# Shaping a minibinder for ApaG

The target was Protein ApaG from Pseudomonadota, and the starting design was a 63-residue minibinder with three helices.

Target sequence: MSAGVRVEVHVKPEYAEVHSDPGNRRYLFIYHVSIYNAGTVSVQLLSRYWQISDADGRVEEVQGDGVVGQQPVIAAGQAFYYHSFCVLETPVGCMQGSYRMSRPDDGEVFDVPIAAFTLAVPGSLN

Starting design: EEEERRRELLRRLLPIVRSLREYFNEYDDEDDEDYENFVKYVIDVVLRYFGEDGLRAFLRALQ

Predicted complex (target, then binder):
């Protein structure tokens, strides 16, 4: 456990109907991320990992440096907000993952989990 | 092959689109129609030149 580190990740997905095309199996979701540093030391986001699954059982993995072109340093008591996209071939799916982070002061690296959340076109969960 | 070639071409476009997205994010608020029009324009262009599979690969690269 990294000393002084406590990071809280909250994700709110929304269906982007305007940019979707169900007739071509394109269901686009926007997900809004809040990364809150509830700890006592700064942390830096280094990379992201996502596991994305759909209703047909397809699984996709995403790995990349930073988020939205940034590797933010988040001071104690501060948050970093961003949004991005997820495209599915079904009206329902799931995302989960982690961020690889560091403490800039000593370079210690650690992972912060992102709890699974559902992506759903409104009304598809009847 | 063709799927890999398509991904390579889209990988060349990614830095350009990323830079433009970062520019608009500096002016972004929840009601910014210019940003929404930018997103629509990018989707339309990628779809027109690279098809649905290309668009899917492009959007996944932005995730």

The binder lay against the target's strands and neighboring loops. Its first helix reached target Val68, and its second rested on His19, His83 and Phe85. The third ran past Leu28 and Val87, forming salt bridges to Arg26 and Glu89, while the chain's end hydrogen-bonded to Tyr31 and Arg48.

All structures and binding outcomes here were computed, not measured. Each candidate carried replacements in the binder and was compared with the parent, the best design up to that point.

## Candidate 1: V39A

Binder Val39, in the second helix, rested against target His19 and Phe85. Given V39A, the candidate was expected to fall short of the parent in binding. It could not be placed reliably on the target. Alanine lacks valine's two methyl branches, so it probably left too little nonpolar surface here.

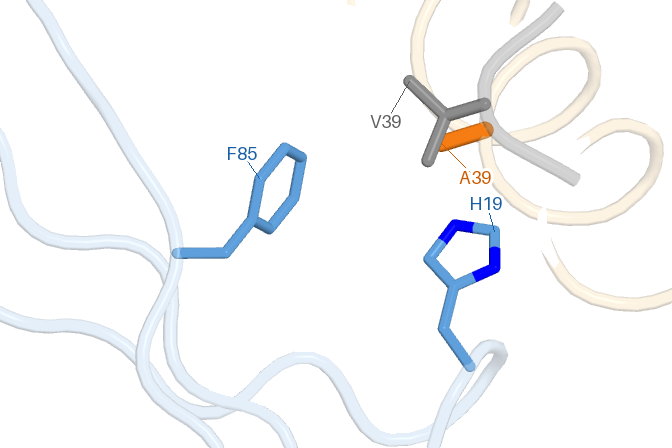
V39A beside target His19 and Phe85, with the old side chain gray, the new one orange and target residues blue. In every panel, a dashed line is a polar contact in that particular model; some don't hold up in repeat predictions, and the text doesn't count them.

## Candidate 2: N25F, E52P, L59W

Binder Asn25 grazed target His83, Glu52 paired with Arg26, and Leu59 touched Leu28 and Val87. Next to the parent, this candidate was predicted to bind worse. No dependable binding arrangement emerged. Proline may have disturbed the third helix, or tryptophan crowded the interface, but the effects could not be separated.

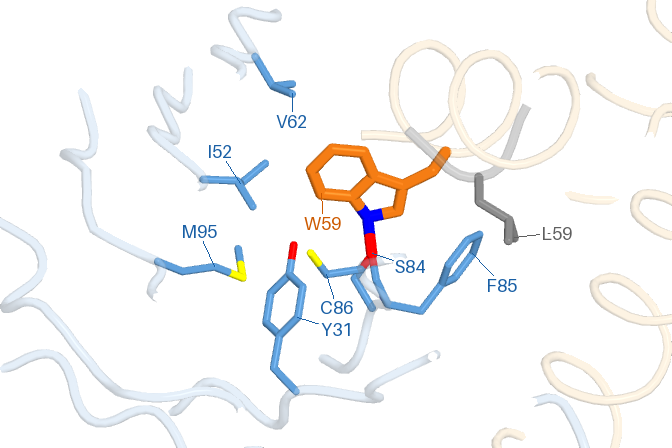
L59W with target Tyr31, Ile52, Phe85 and Cys86.

## Candidate 3: Y35F, D44E, Q63V

Binder Tyr35 lay against target His83 and hydrogen-bonded to it, while Asp44 had no steady partner. The terminal Gln63 touched Cys86 and hydrogen-bonded to Tyr31, Arg48 and Val87. Predicted binding after these replacements was stronger, and the candidate became the parent.

Phe35 still met His83, and Glu44 stayed uninvolved. Val63 nestled among target Tyr31, Trp50, Ile52, Val62 and Cys86, keeping the backbone bond to Arg48. Binder Arg60 also gained contacts with Ile52, Val62 and the Val87 backbone. That largely nonpolar patch plausibly suited valine better than glutamine, though no replacement could take sole credit.

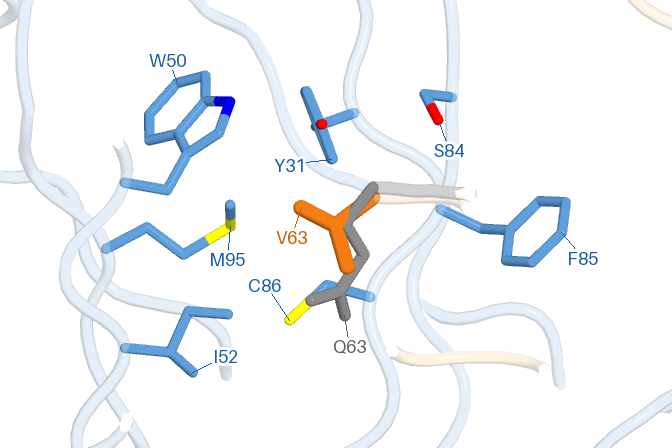
Q63V among target Tyr31, Trp50, Ile52 and Cys86.

## Candidate 4: R18M, R21L, D32L

Binder Arg18, in the first helix, and Asp32, in the following loop, had no steady target contacts. Arg21 touched target Val68 and hydrogen-bonded to Ser84. I read this set as a large predicted gain for binding, and it was carried forward.

Met18 now reached target Val68, Leu21 met Phe85, and Leu32 lay against His32 and His83. Along the second helix, binder Glu36 and Asn37 engaged His19 as Val39 and Ile43 left it. Trading charges for nonpolar side chains likely let the binder bury more surface at less cost in shedding water.

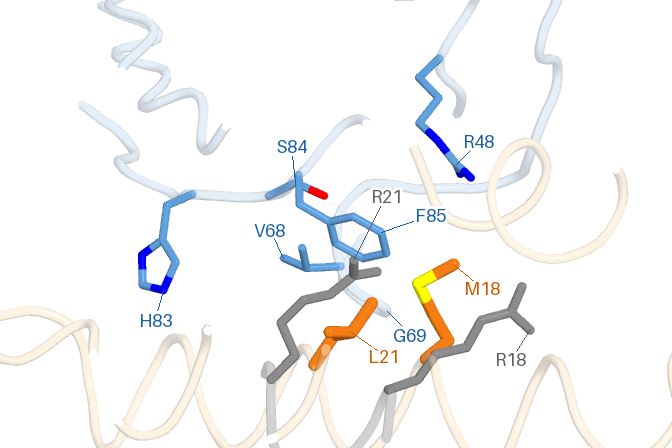
R21L and R18M near target Val68, Ser84 and Phe85.

## Candidate 5: D28N, F35Y, R56K

Binder Asp28 had no steady partner, Phe35 sat against target Ile30, His83, Ser84 and Phe85, and Arg56 formed salt bridges to Glu60 and Glu89. As far as binding went, the combination was predicted to be detrimental.

Asn28 remained uninvolved, Tyr35 lost Phe85, and Lys56 kept only Glu89. Either loss could have mattered. Arginine's broad charged tip can span neighboring acids more readily than lysine's.

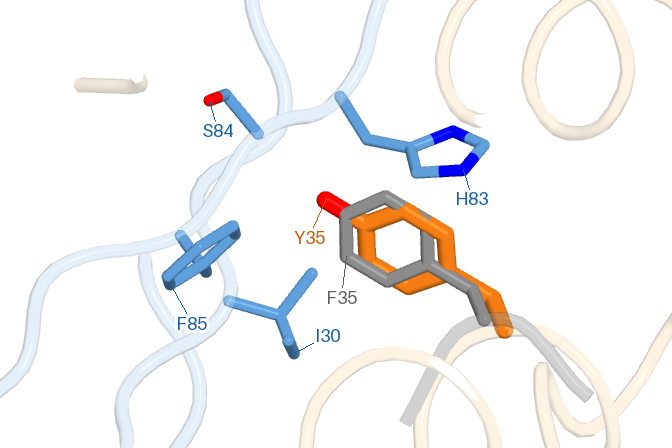
F35Y with target Ile30, His83, Ser84 and Phe85.

## Candidate 6: E26K, F35L, E36S

Binder Glu26 brushed target Gln70, and Phe35 covered the patch from Ile30 to Phe85. Glu36 touched Ile30 and hydrogen-bonded to His19, close to the like-charged Glu14. With these replacements, the candidate was expected to trail the parent.

Lys26 found no steady partner, Leu35 kept only Ile30, and Ser36 touched His19 without the hydrogen bond. The smaller side chains at 35 and 36 probably covered the strands less well.

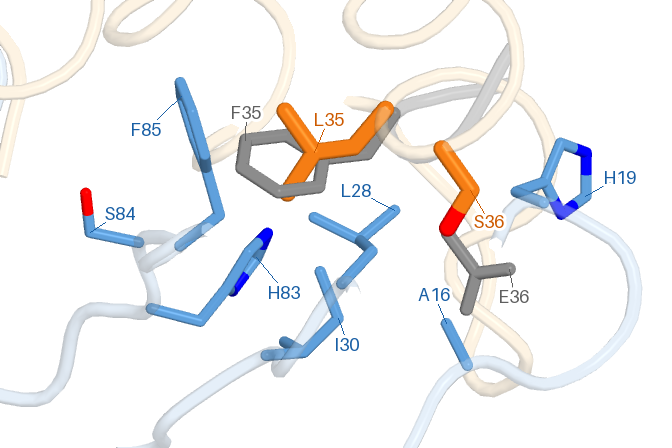
E36S and F35L near target His19, Ile30, His83 and Phe85.

## Candidate 7: N37Y, I43S, V63W

Binder Asn37 hydrogen-bonded to target His19, Ile43 touched Arg26, and Val63 occupied the patch around Trp50. Compared with the parent, this candidate was predicted to bind far worse. Its position on the target was uncertain. Tryptophan may have been too bulky for valine's site, although the other replacements also altered contacting residues.

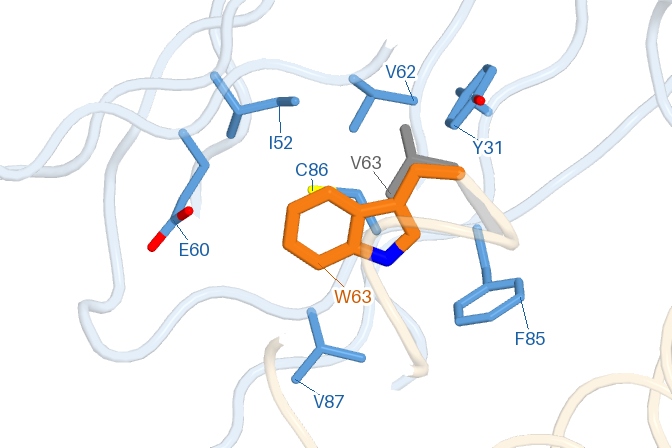
V63W with target Tyr31, Ile52, Val62 and Cys86.

## Candidate 8: L21K, E36K, E52K

Binder Leu21 rested on target Phe85, Glu36 met His19 and Ile30 near Glu14, and Glu52 only skimmed Arg26. Modelled binding after the switch to lysines was weaker.

Lys36 formed a salt bridge with Glu14 but lost the hydrogen bond to His19. Lys21 exchanged Phe85 for a bond to Ser84, Lys52 had no steady contact, and binder Arg60 lost Ile52 and Val87. The new charge pair apparently could not offset these losses.

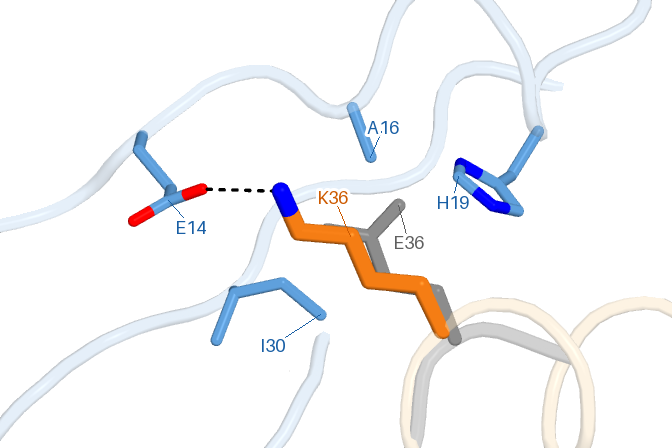
E36K near target Glu14, Ala16, His19 and Ile30.

## Candidate 9: M18E, F35M, R60K

Binder Met18 touched target Val68, and Phe35 held its patch beside His83. Arg60 lay along Ile52 and Val62, paired with target Glu60 and bonded to the Val87 backbone. To my eye, this was a large loss for predicted binding.

Glu18 hardly reached Val68, Met35 missed Phe85, and Lys60 retained only the salt bridge. Each site gave up nonpolar contact, so the cost may have been shared.

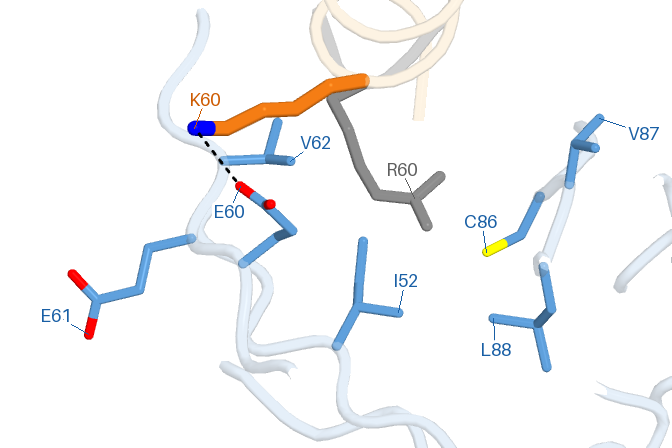
R60K with target Ile52, Glu60, Val62 and Val87.

## Candidate 10: F35Q

This time Phe35, the binder ring against target Ile30, His83, Ser84 and Phe85, changed alone. For binding, F35Q was predicted to be highly detrimental. No trustworthy placement was found. A flexible, polar amide was probably a poor substitute for a flat hydrophobic ring.

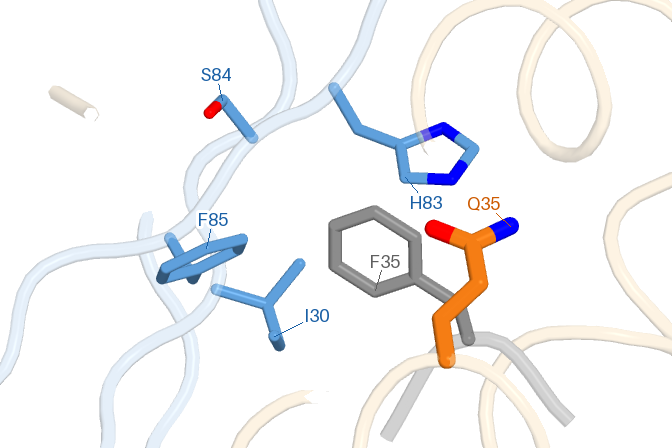
F35Q beside target Ile30, His83, Ser84 and Phe85.

## Candidate 11: E22K

Binder Glu22, in the first helix, lay against Gln70 in a target loop. Given E22K, the candidate was expected to surpass the parent in binding, and it took the parent's place.

Lys22 touched the same Gln70, so the contacts did not explain the gain. A more favorable overall charge was one possibility.

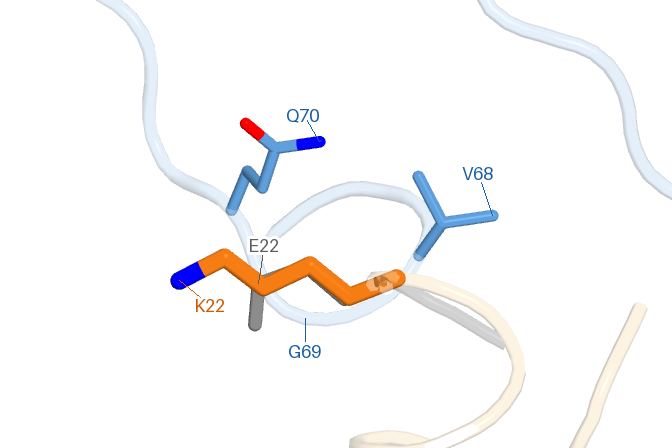
E22K near target Val68, Gly69 and Gln70.

## Candidate 12: F35Y

In the new parent, binder Phe35 still met target Ile30, His83, Ser84 and Phe85. Next to that parent, the F35Y candidate was predicted to bind far worse.

Tyr35 kept only His83. Since the sole chemical difference was a hydroxyl, the site seemed to accommodate a polar ring tip poorly. This suggested that Y35F had contributed to candidate 3's gain.

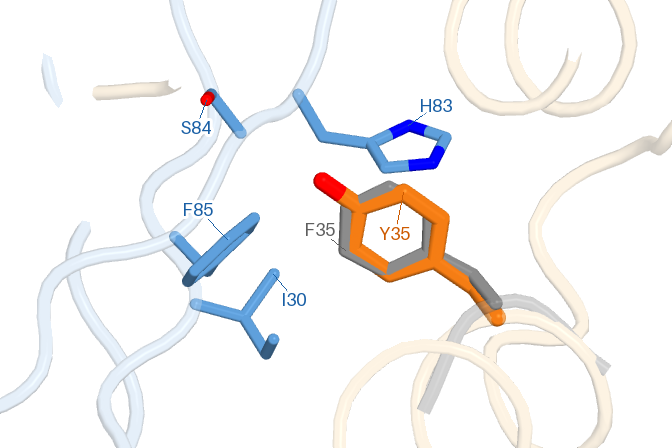
F35Y against target Ile30, His83, Ser84 and Phe85.

## Candidate 13: L21V, R60E, L62V

Binder Leu21 and Leu62 both touched target Phe85, while Arg60 paired with target Glu60 and contacted Ile52, Val62 and Val87. Computed binding after these replacements was much weaker. The complex could not be modelled with confidence. R60E would put an acid opposite an acid, and the shorter valines may have failed to reach Phe85.

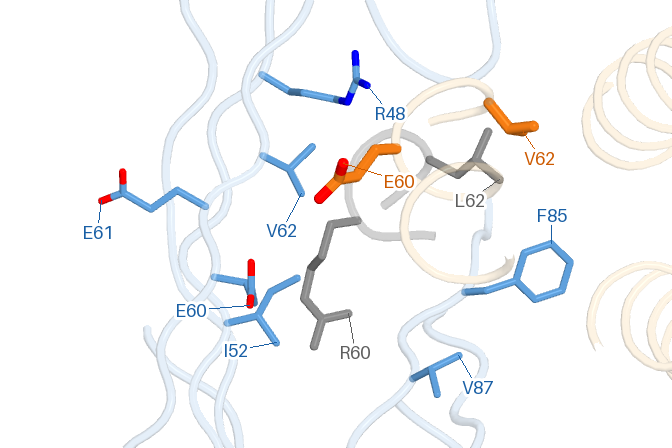
R60E and L62V near target Arg48, Glu60, Phe85 and Val87.

## Candidate 14: E36D

Binder Glu36 touched target Ile30 and His19 and hydrogen-bonded to the latter. The way I saw it, E36D was a major predicted loss for binding.

Asp36 still bonded to His19 but no longer reached Ile30. Elsewhere, binder Leu21 lost Phe85, and Asn25 and Leu32 lost close contact with His83. Removing a single methylene seemed to shift the binder, suggesting that reach mattered even with the charge unchanged.

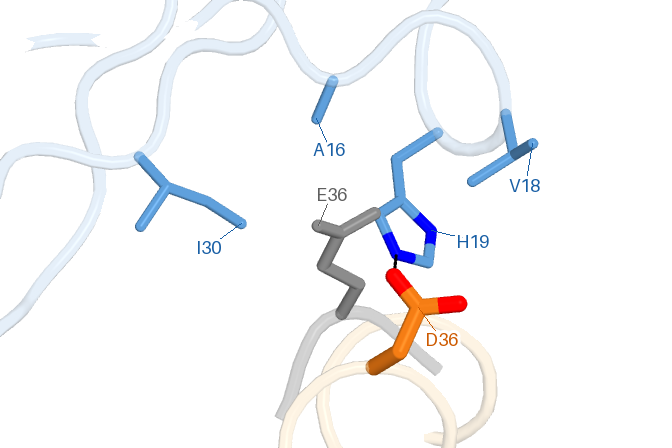
E36D with target Ala16, Val18, His19 and Ile30.

## Candidate 15: F24E, N25F, F35Y

Binder Phe24 lightly touched target His83. Asn25 hydrogen-bonded to that histidine's side chain and backbone and met Val68 and Tyr82, while Phe35 held its usual patch. In binding terms, the set was predicted to be very harmful.

The binder adopted a different pose, with Glu24 bonding to His83 and touching Phe85. Neither Phe25 nor Tyr35 had a steady contact. Losing asparagine's hydrogen bonds probably compounded the cost of tyrosine at 35.

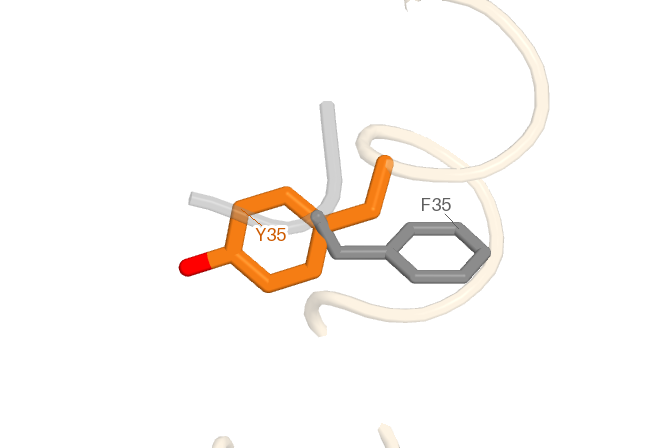
F35Y with the old binder laid onto the new pose, and no target residue close enough to draw.

## Candidate 16: E36D, R56S, V63A

Binder Glu36 met target His19 and Ile30, Arg56 bridged Glu60 and Glu89, and Val63 sat among Tyr31, Trp50, Ile52 and Cys86. With all three shortened, the candidate was expected to fall far below the parent.

Asp36 again lost Ile30, Ser56 formed no salt bridges, and Ala63 held on only through backbone hydrogen bonds. E36D had been costly alone, so the others' share remained unclear.

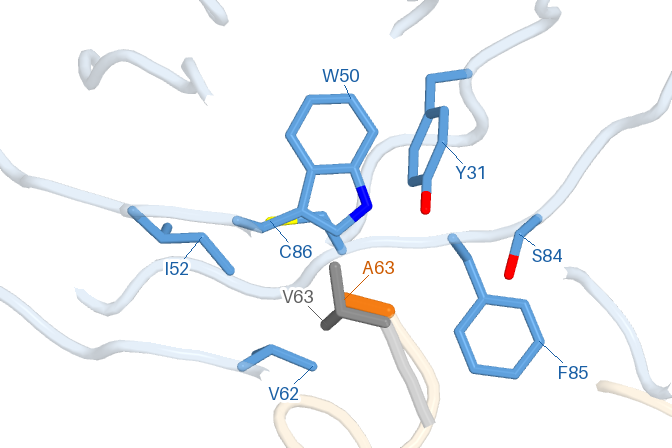
V63A among target Tyr31, Trp50, Ile52 and Cys86.

## Candidate 17: K22Y, E52Q, R56K

Binder Lys22 touched target Gln70, Glu52 grazed Arg26, and Arg56 paired with Glu60 and Glu89. Relative to the parent, this candidate was predicted to bind less well.

Tyr22 and Gln52 kept similar contacts, but Lys56 only brushed Glu89. The missing salt bridges were a likely cause, though giving up Lys22 may also have counted.

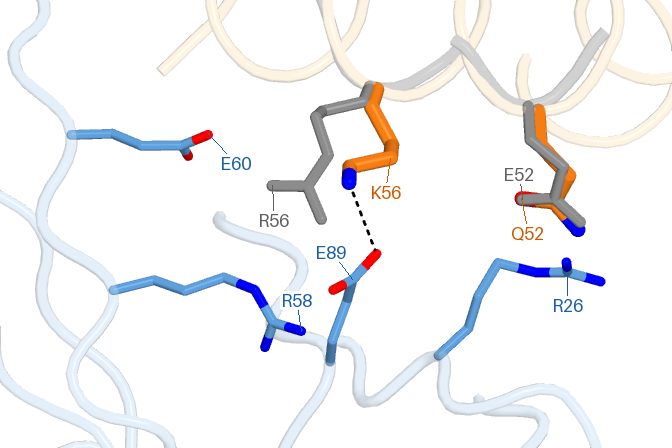
R56K and E52Q near target Arg26, Arg58, Glu60 and Glu89.

## What ApaG wants from a binder

The best design was candidate 11, carrying R18M, R21L, E22K, D32L, Y35F, D44E and Q63V. It had a confidently modelled interface and was predicted to bind far better than the start.

Final design: EEEERRRELLRRLLPIVMSLLKYFNEYDDEDLEDFENFVKYVIEVVLRYFGEDGLRAFLRALV

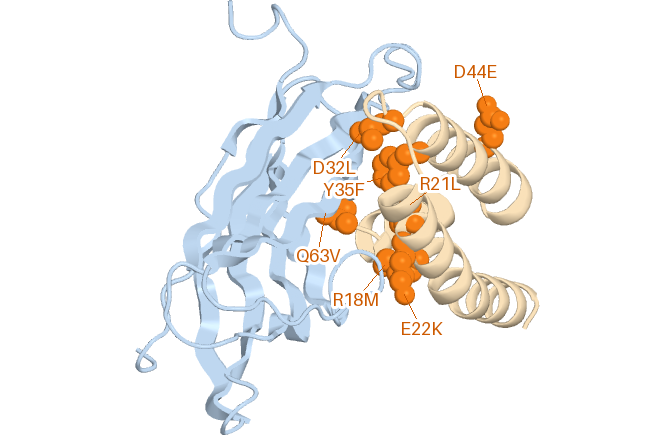
The final complex, with the target pale blue, the binder pale orange and side chains that differ from the start as orange spheres.

The predictions favored nonpolar cover over the target's strands, most clearly phenylalanine at binder position 35, against target Ile30, His83, Ser84 and Phe85. Binder Leu21, Val39, Leu59 and Leu62 also gathered around Phe85. Met18 covered target Val68, Leu32 met His32 and His83, and a compact Val63 fitted the patch beside Trp50.

Among polar binder residues, the predictions favored glutamate at 36, long enough to reach both target His19 and Ile30, and lysine over glutamate at 22. Evidence from combined replacements also supported Asn25 bonding to target His83, and arginines at 56 and 60 facing the acidic area around target Glu60 and Glu89.

The clearest things to avoid, according to the predictions, were a polar tip at 35 and shorter side chains at 36 or 39. More tentatively, they argued against giving up the ring at 35, placing charges at 18 or 21, putting tryptophan at 59 or 63, and swapping either interface arginine for lysine.